# Side-chain changes in a minibinder against a resolvase

The starting design is a helical minibinder of 63 residues with no reliably predicted position on its target, a resolvase protein from Bacillota. All structures and outcomes here are computed, and binding has not been measured.

Target sequence: MSSVKFGYMRVSTFDQNLDRQEQQLKEVGCEQIFYEKITGTKRDRPELNRMLEFLRPGDTVIVTDLTRLSCSTKDLLEITELIATKGAHLQSLKES

Starting design: MKYEKLSPAESREFNRSIAGEIFIILYEKIKASGKDPENERQFRDYGRKYPRHYLLFLKKLNQ

Predicted complex (target, then binder):
């Protein structure tokens, strides 16, 4: 079975880079993009959790920048480990 | 201590990897807090988990 590419974005009404992030994810072939709202002090990430429920071995999660995935290195390490445990891949589009 | 420079293939391997990106994030955050990353448990534990990318990260630091 072919693998699925899932995009994950954090969005805000004040983010001037929203269109660029979405364009980058579409250009690399994301079949579905999950949009997480940035709302005040919320730490809950229902869209991330929903995406993780769809993941199957061989799928790929794509983000434009890992630091936008989480503001905490501990949380970032936990998310990357969870994706790997599901047999999926994580890709960041950050330029070198 | 000096390491050989990253080859083009090694640079691509490191830059495409999540582990490589995490090494950079951890290193810079620990340095920004005024600490030596080589003495920090979080950094050392990650280096033991990803020894190949840890080596590539060290080569990157010496460029």
């Amino acid at each position: 079975m072919s693998s699925v590419k899932f995009g994950y974005m954090r969005v805000s009404t004040f983010d001037q880079n929203l269109d660029r992030q979405e364009q980058q994810l579409k250009e690399v072939g994301c079949e579905q993009i999950f949009y997480e709202k940035i709302t005040g002090t919320k730490r809950d990430r229902p869209e991330l959790n929903r995406m993780l429920e769809f993941l199957r071995p061989g799928d790929t999660v794509i983000v434009t920048d890992l630091t936008r995935l989480s503001c905490s290195t501990k949380d970032l390490l936990e998310i990357t480990e969870l994706i790997a445990t599901k047999g999926a891949h994580l890709q960041s589009l950050k330029e070198s | 201590m000096k390491y050989e420079k990253l080859s083009p293939a090694e640079s691509r391997e490191f830059n495409r990897s999540i582990a490589g990106e995490i090494f950079i994030i951890l290193y810079e955050k620990i340095k920004a807090s005024g600490k030596d990353p080589e003495n920090e448990r979080q950094f050392r534990d990650y280096g033991r988990k990803y020894p190949r990318h840890y080596l590539l990260f060290l080569k990157k630091l010496n460029q």

## Trial 1

Changing N to E at position 39 is expected to make a stronger binder, and the change is kept. The design now takes a definite position on the target, with E39, in its third helix, just grazing target T73. So light a contact does not by itself explain the gain.

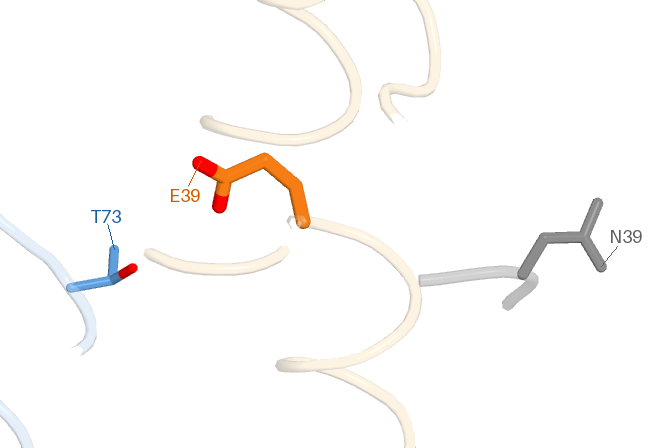
N to E at position 39 near target T73, with the old binder laid onto the new pose, the old side chain gray, the new one orange and target residues blue. The close-ups each come from a single predicted structure, whose polar contacts are dashed; only those that persist from model to model count as bonds in the text.

## Trial 2

With E to D at position 21 and Y to K at position 50, the expected result is a weaker binder than the best design so far. Binder E21, in the second helix, rests against target L66 and hydrogen-bonds to its backbone and to target S92. The binder's loop residue Y50 only brushes target E81. The variant cannot be placed reliably, perhaps because aspartate is too short for those bonds.

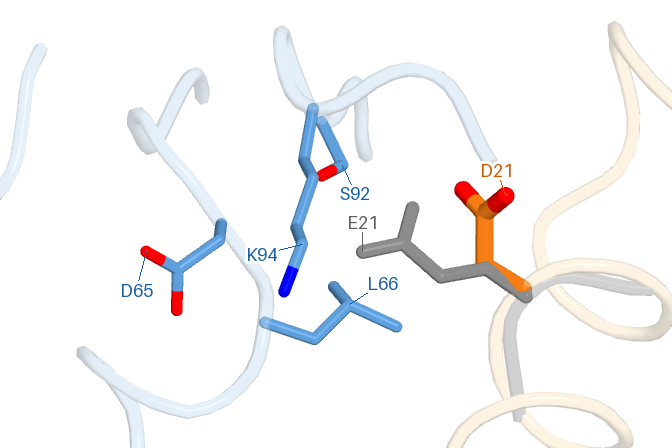
E to D at position 21, overlaid on the earlier pose beside target D65, L66, S92 and K94.

## Trial 3

I to A at position 18 and I to V at position 24 together give a predicted weaker binder. Both trim the second helix, where I18 lies against target L66 and L90 while I24 has no lasting contact. Lost hydrophobic packing may be why the pose becomes uncertain.

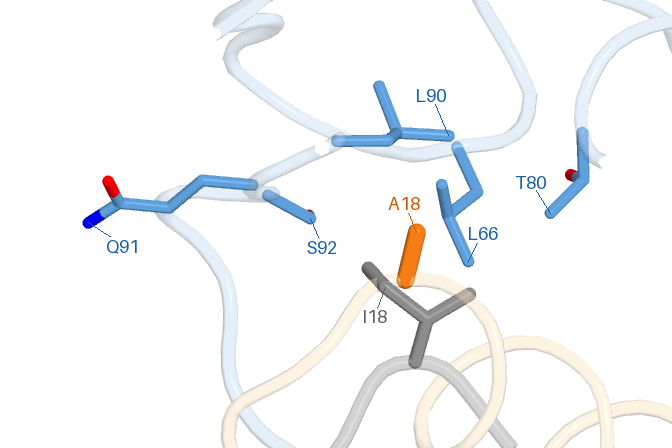
I to A at position 18 near target L66, T80 and L90.

## Trial 4

After E to Y at position 21 and K to L at position 29, the design is expected to be a weaker binder. K29, in the binder's second helix, hydrogen-bonds to the backbone of target C71 and leans on target T73. Leucine's side chain cannot make that bond, and tyrosine probably fits poorly where E21 bonds. No clear pose emerges.

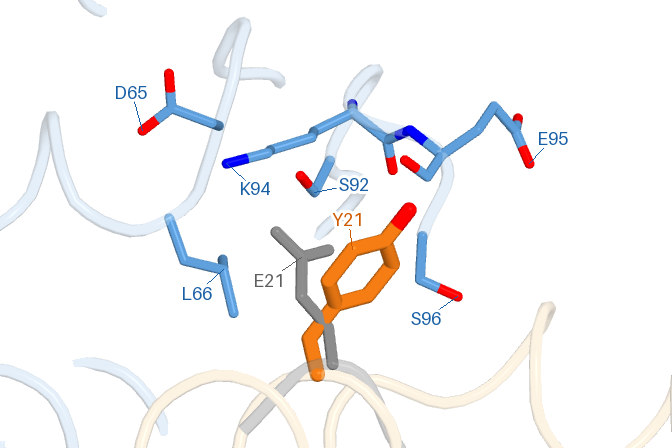
E to Y at position 21, overlaid on the earlier pose near target L66, S92 and K94.

## Trial 5

On its own, E to D at position 21 yields a predicted weaker binder. The charge is unchanged, yet the placement becomes unreliable. This suggests that glutamate's extra methylene is needed to reach target S92 and the L66 backbone.

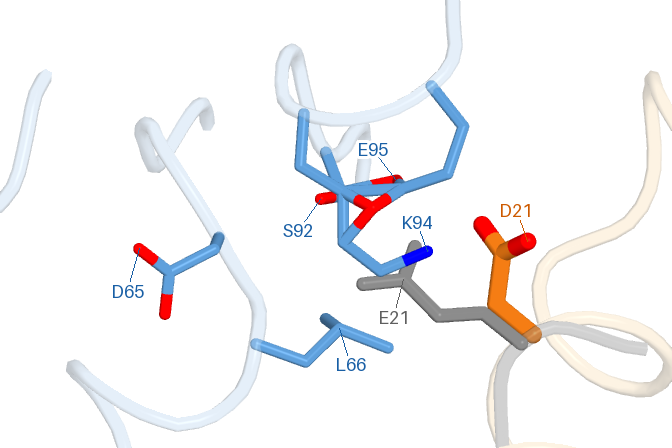
E to D at position 21 among target D65, L66, S92 and K94.

## Trial 6

Pairing N to G at position 15 with I to F at position 24 is expected to make a much weaker binder. N15, in the binder's first helix, only skims target S96, and I24 has no steady partner, so contacts do not explain the loss of a defined pose. Glycine may loosen the helix, or phenylalanine may crowd its neighbors.

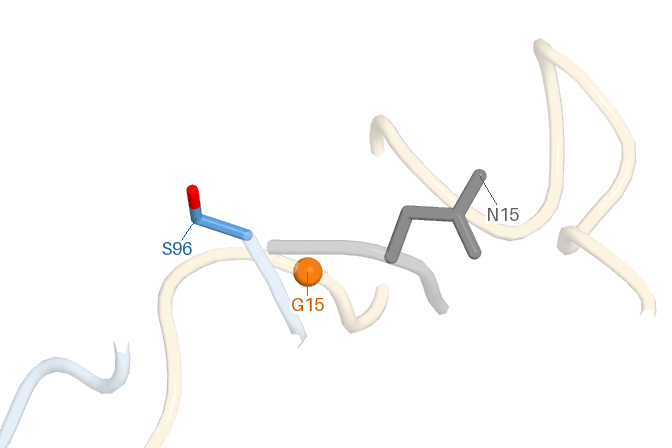
N to G at position 15 near target S96.

## Trial 7

I to R at position 18, K to M at position 29 and Y to W at position 50 produce a much weaker binder in the prediction. Arginine brings charge to target L66 and L90, methionine lacks the amine that bonds to target C71, and tryptophan adds bulk near target E81. Any of these could unsettle the pose.

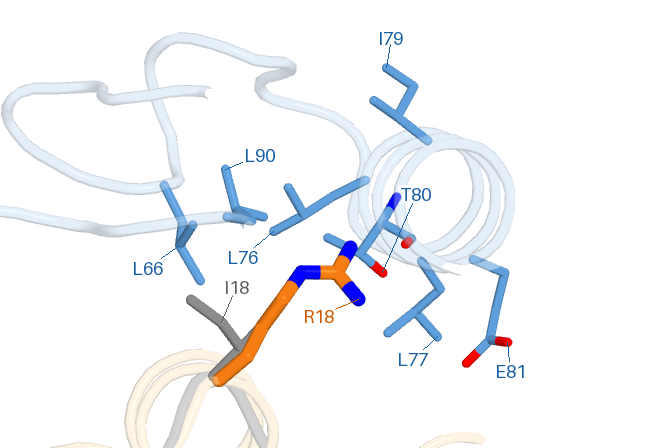
I to R at position 18, overlaid on the earlier pose near target L66, T80 and L90.

## Trial 8

N to T at position 15, I to Y at position 25 and Q to E at position 42 are expected to give a weaker binder. In the best design so far, second-helix I25 nestles against target L66 and L76, and third-helix Q42 hydrogen-bonds to target T73. The variant has no dependable pose. Tyrosine may be too large for the leucine patch, though its effect is not isolated.

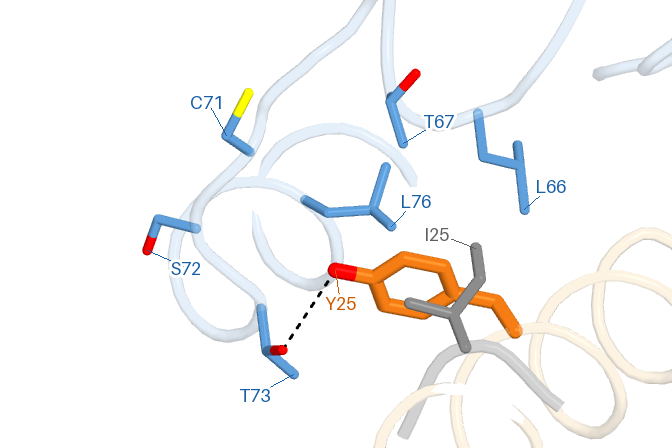
I to Y at position 25 beside target L66, T67, T73 and L76.

## Trial 9

Changing I to P at position 18 makes for a much weaker predicted binder. Proline removes the side chain that meets target L66 and L90, and it also lacks the backbone amide hydrogen a helix uses. Both probably help leave the pose unresolved.

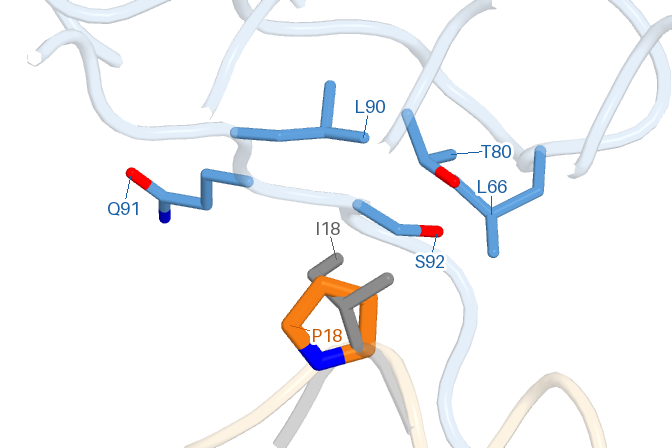
I to P at position 18, overlaid on the earlier pose near target L66, T80 and L90.

## Trial 10

With I to A at position 18, I to A at position 24 and K to A at position 29, a much weaker binder is expected. Alanine suits helices, but it is probably too small to replace I18 against target L66 and L90, and it cannot replace K29's bond to target C71. The placement is again uncertain.

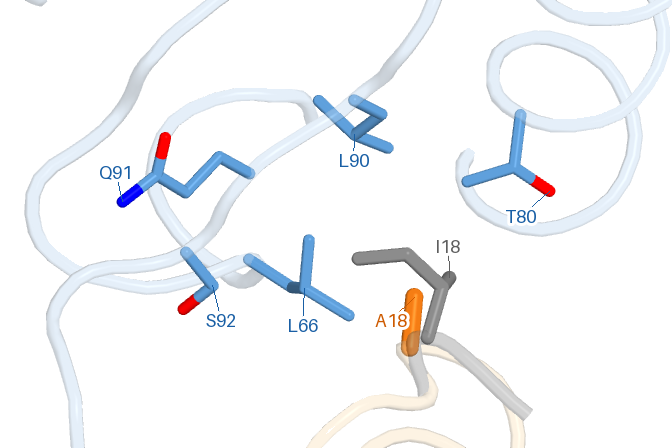
I to A at position 18, overlaid on the earlier pose beside target L66, T80 and L90.

## Trial 11

K to P at position 60 is predicted to give a weaker binder. K60 lies in the binder's fourth helix and has no persistent target contact, so the interface offers no explanation. Proline may disturb the fold enough to blur the pose.

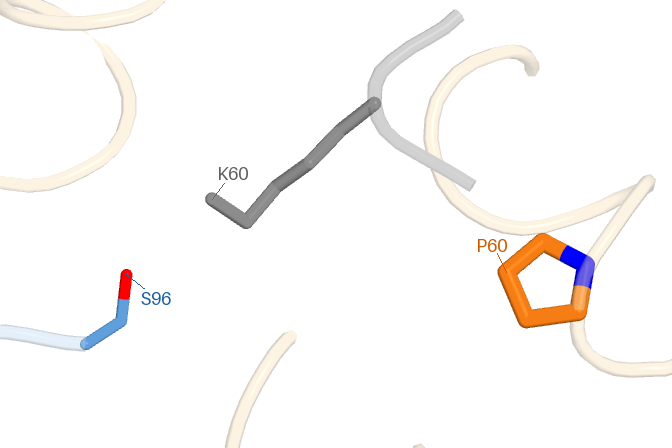
K to P at position 60, overlaid on the earlier pose with target S96.

## Trial 12

Taken alone, I to A at position 18 is expected to make a weaker binder. The pose is no longer well defined, which supports a role for isoleucine's bulk against target L66 and L90. The setback is milder than with proline, plausibly because alanine preserves the helix.

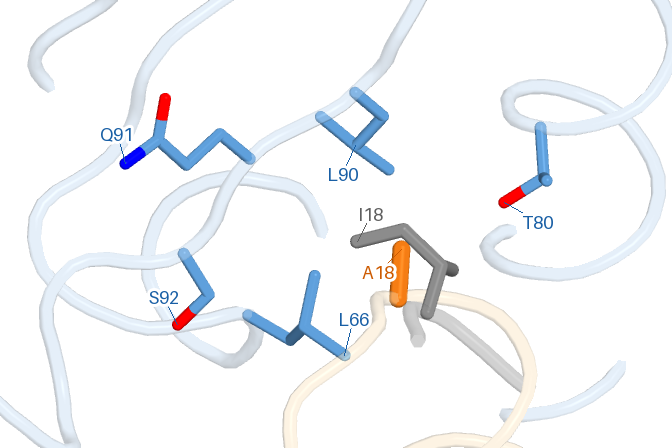
I to A at position 18 among target L66, T80, L90 and Q91.

## Trial 13

Combining K to P at position 5 with I to M at position 22 gives an expected stronger binder, and both changes are carried forward. Position 5, in a loop, makes no steady target contact before or after. In the second helix, I22 touches target L66 and L77, whereas M22 lies along L76, L77 and T80 of a target helix. Flexible methionine may follow that surface better, although proline could also help by stiffening the loop.

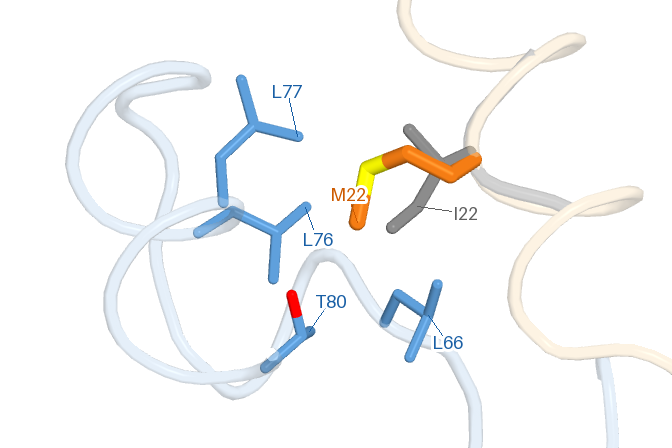
I to M at position 22 with target L66, L76, L77 and T80.

## Trial 14

I to R at position 18, E to Q at position 21 and Y to E at position 46 leave a much weaker predicted binder. In the best design so far, E21 also forms a salt bridge with target K94, which neutral glutamine cannot keep. Binder I18 meets target L66, L90 and Q91, and third-helix Y46 covers target L77. Charges beside these leucines may contribute to the uncertain pose.

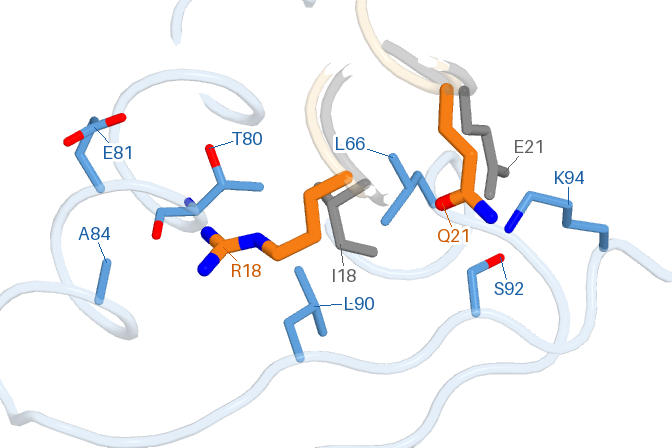
E to Q at position 21 and I to R at position 18, overlaid on the earlier pose near target L66, L90, S92 and K94.

## Trial 15

With Q to Y at position 42, the design is expected to be a much weaker binder. Binder Q42 hydrogen-bonds to target T73 and rests on target L77, while the variant cannot be placed with confidence. In this sequence context, the ring apparently does not make up for glutamine's contacts.

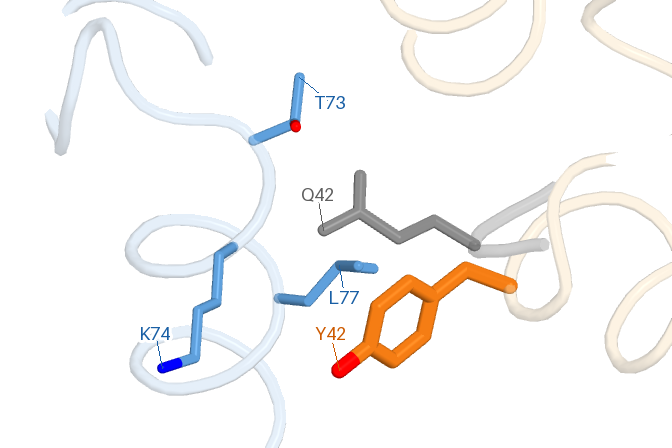
Q to Y at position 42, overlaid on the earlier pose beside target T73, K74 and L77.

## Trial 16

K to E at position 29, E to R at position 39 and Y to D at position 46 are predicted to make a much weaker binder. Binder K29 lies against target T73, and E39 now hydrogen-bonds to that threonine. Reversing both charges may disrupt this arrangement, while aspartate offers little to target L77. No settled pose remains.

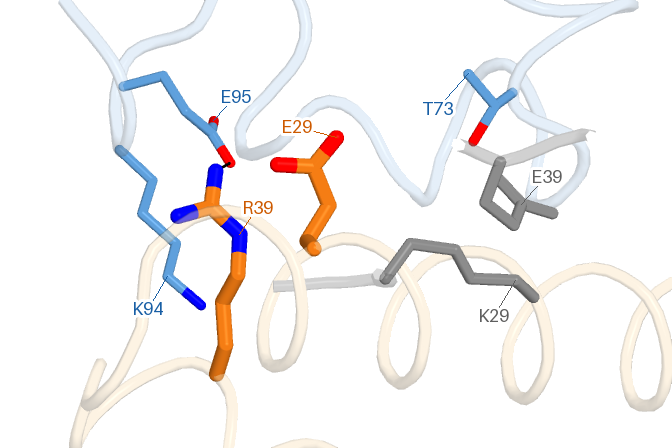
K to E at position 29 and E to R at position 39, with target T73, K94 and E95.

## Trial 17

S to G at position 17, K to G at position 35 and Q to Y at position 42 are expected to give a much stronger binder, and all are kept. Binder Y42 gives up glutamine's hydrogen bond and spreads over target T73, K74 and L77. Both glycines sit in loops without steady target contacts, and S17's faint touch on target K94 disappears.

Elsewhere, binder F14, I18 and M22 gain packing against target S96, T80 and L66, respectively. Binder N15 loses a backbone hydrogen bond to target K94, I18 leaves target Q91, and binder L26 leaves target T73. Since the same tyrosine alone is unfavorable, one or both glycines may let the helices shift to accommodate it.

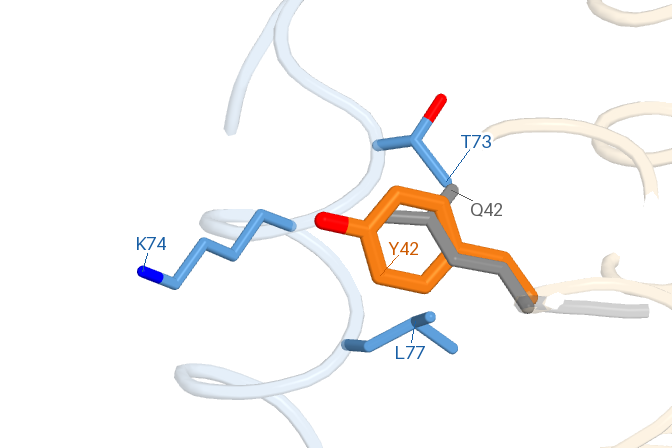
Q to Y at position 42 with target T73, K74 and L77.

## Trial 18

After F to S at position 14 and I to Q at position 25, the prediction is a much weaker binder. F14, in the binder's first helix, lies on target S96, and I25 sits against target L66, T67 and L76. Both changes make a hydrophobic contact residue polar, a likely reason the pose becomes doubtful.

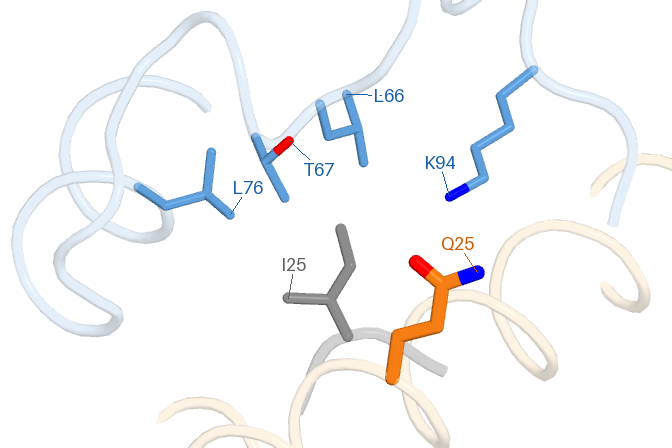
I to Q at position 25, overlaid on the earlier pose near target L66, T67 and L76.

## Trial 19

E to D at position 21, M to L at position 22 and I to T at position 24 add up to a much weaker expected binder. The design still has a defined pose, but D21 touches target E95 and lacks glutamate's hydrogen bonds to target L66 and S92. Binder L22 keeps target L66 and L76 while trading L77 for T80, and T24 loses the contact I24 now has with target S96.

Binder F14 also leaves target S96 and I25 leaves target T67, while I18 moves from target T80 to Q91 and K29 gains target T73. The lost hydrogen bonds fit the earlier aspartate results, though all the changes may contribute.

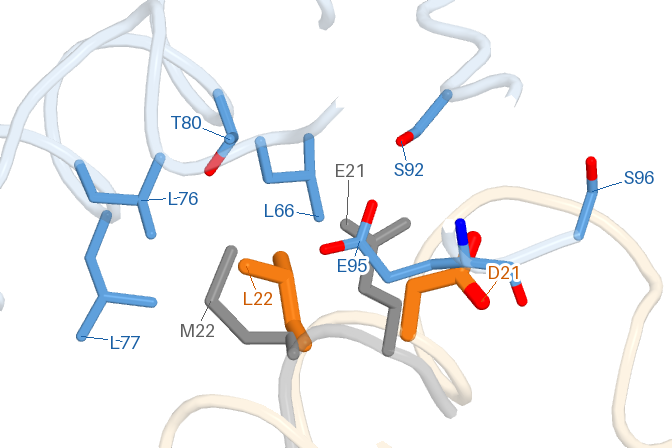
E to D at position 21 and M to L at position 22, with target L66, L76, L77, T80, S92 and E95.

## The final design

The best design overall comes from trial 17 and is expected to be a much stronger binder than the start. It carries P5, G17, M22, G35, E39 and Y42, and its interface is predicted with confidence.

Final design: MKYEPLSPAESREFNRGIAGEMFIILYEKIKASGGDPEEERYFRDYGRKYPRHYLLFLKKLNQ

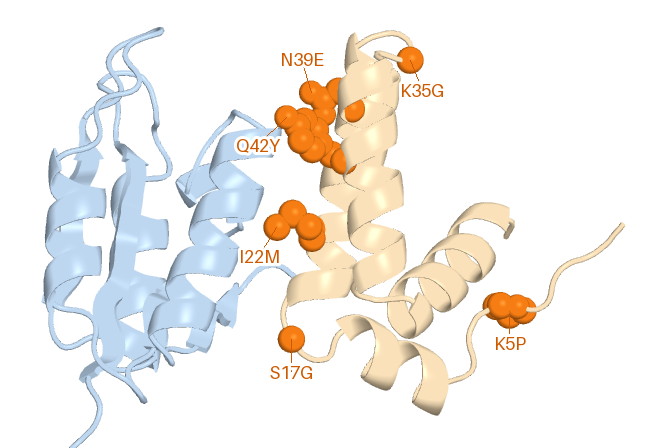
The final complex, with the target pale blue, the binder pale orange and side chains that differ from the start as orange spheres.

## What this target wants

The predictions favor a hydrophobic face on the binder's second helix, with I18, M22 and I25 covering target L66, L76, L77 and L90. Beside it, they favor glutamate at position 21, long enough to bond to target S92 and the L66 backbone despite the like charge of nearby target D65. Binder K29 bonds to the target's C71 backbone, while F14 and I24 rest on target S96.

On the third helix, E39 bonds to target T73, the rings of Y42 and Y46 meet target L77, and K49 forms a salt bridge with target E81. Y42 is favored only in the company of the loop glycines.

The predictions disfavor shortening E21, shrinking I18 to alanine, and placing proline at helical positions 18 or 60. Combinations that put charged or polar side chains in place of F14, I18, I25 or Y46 also fare poorly, although those changes are never tested singly.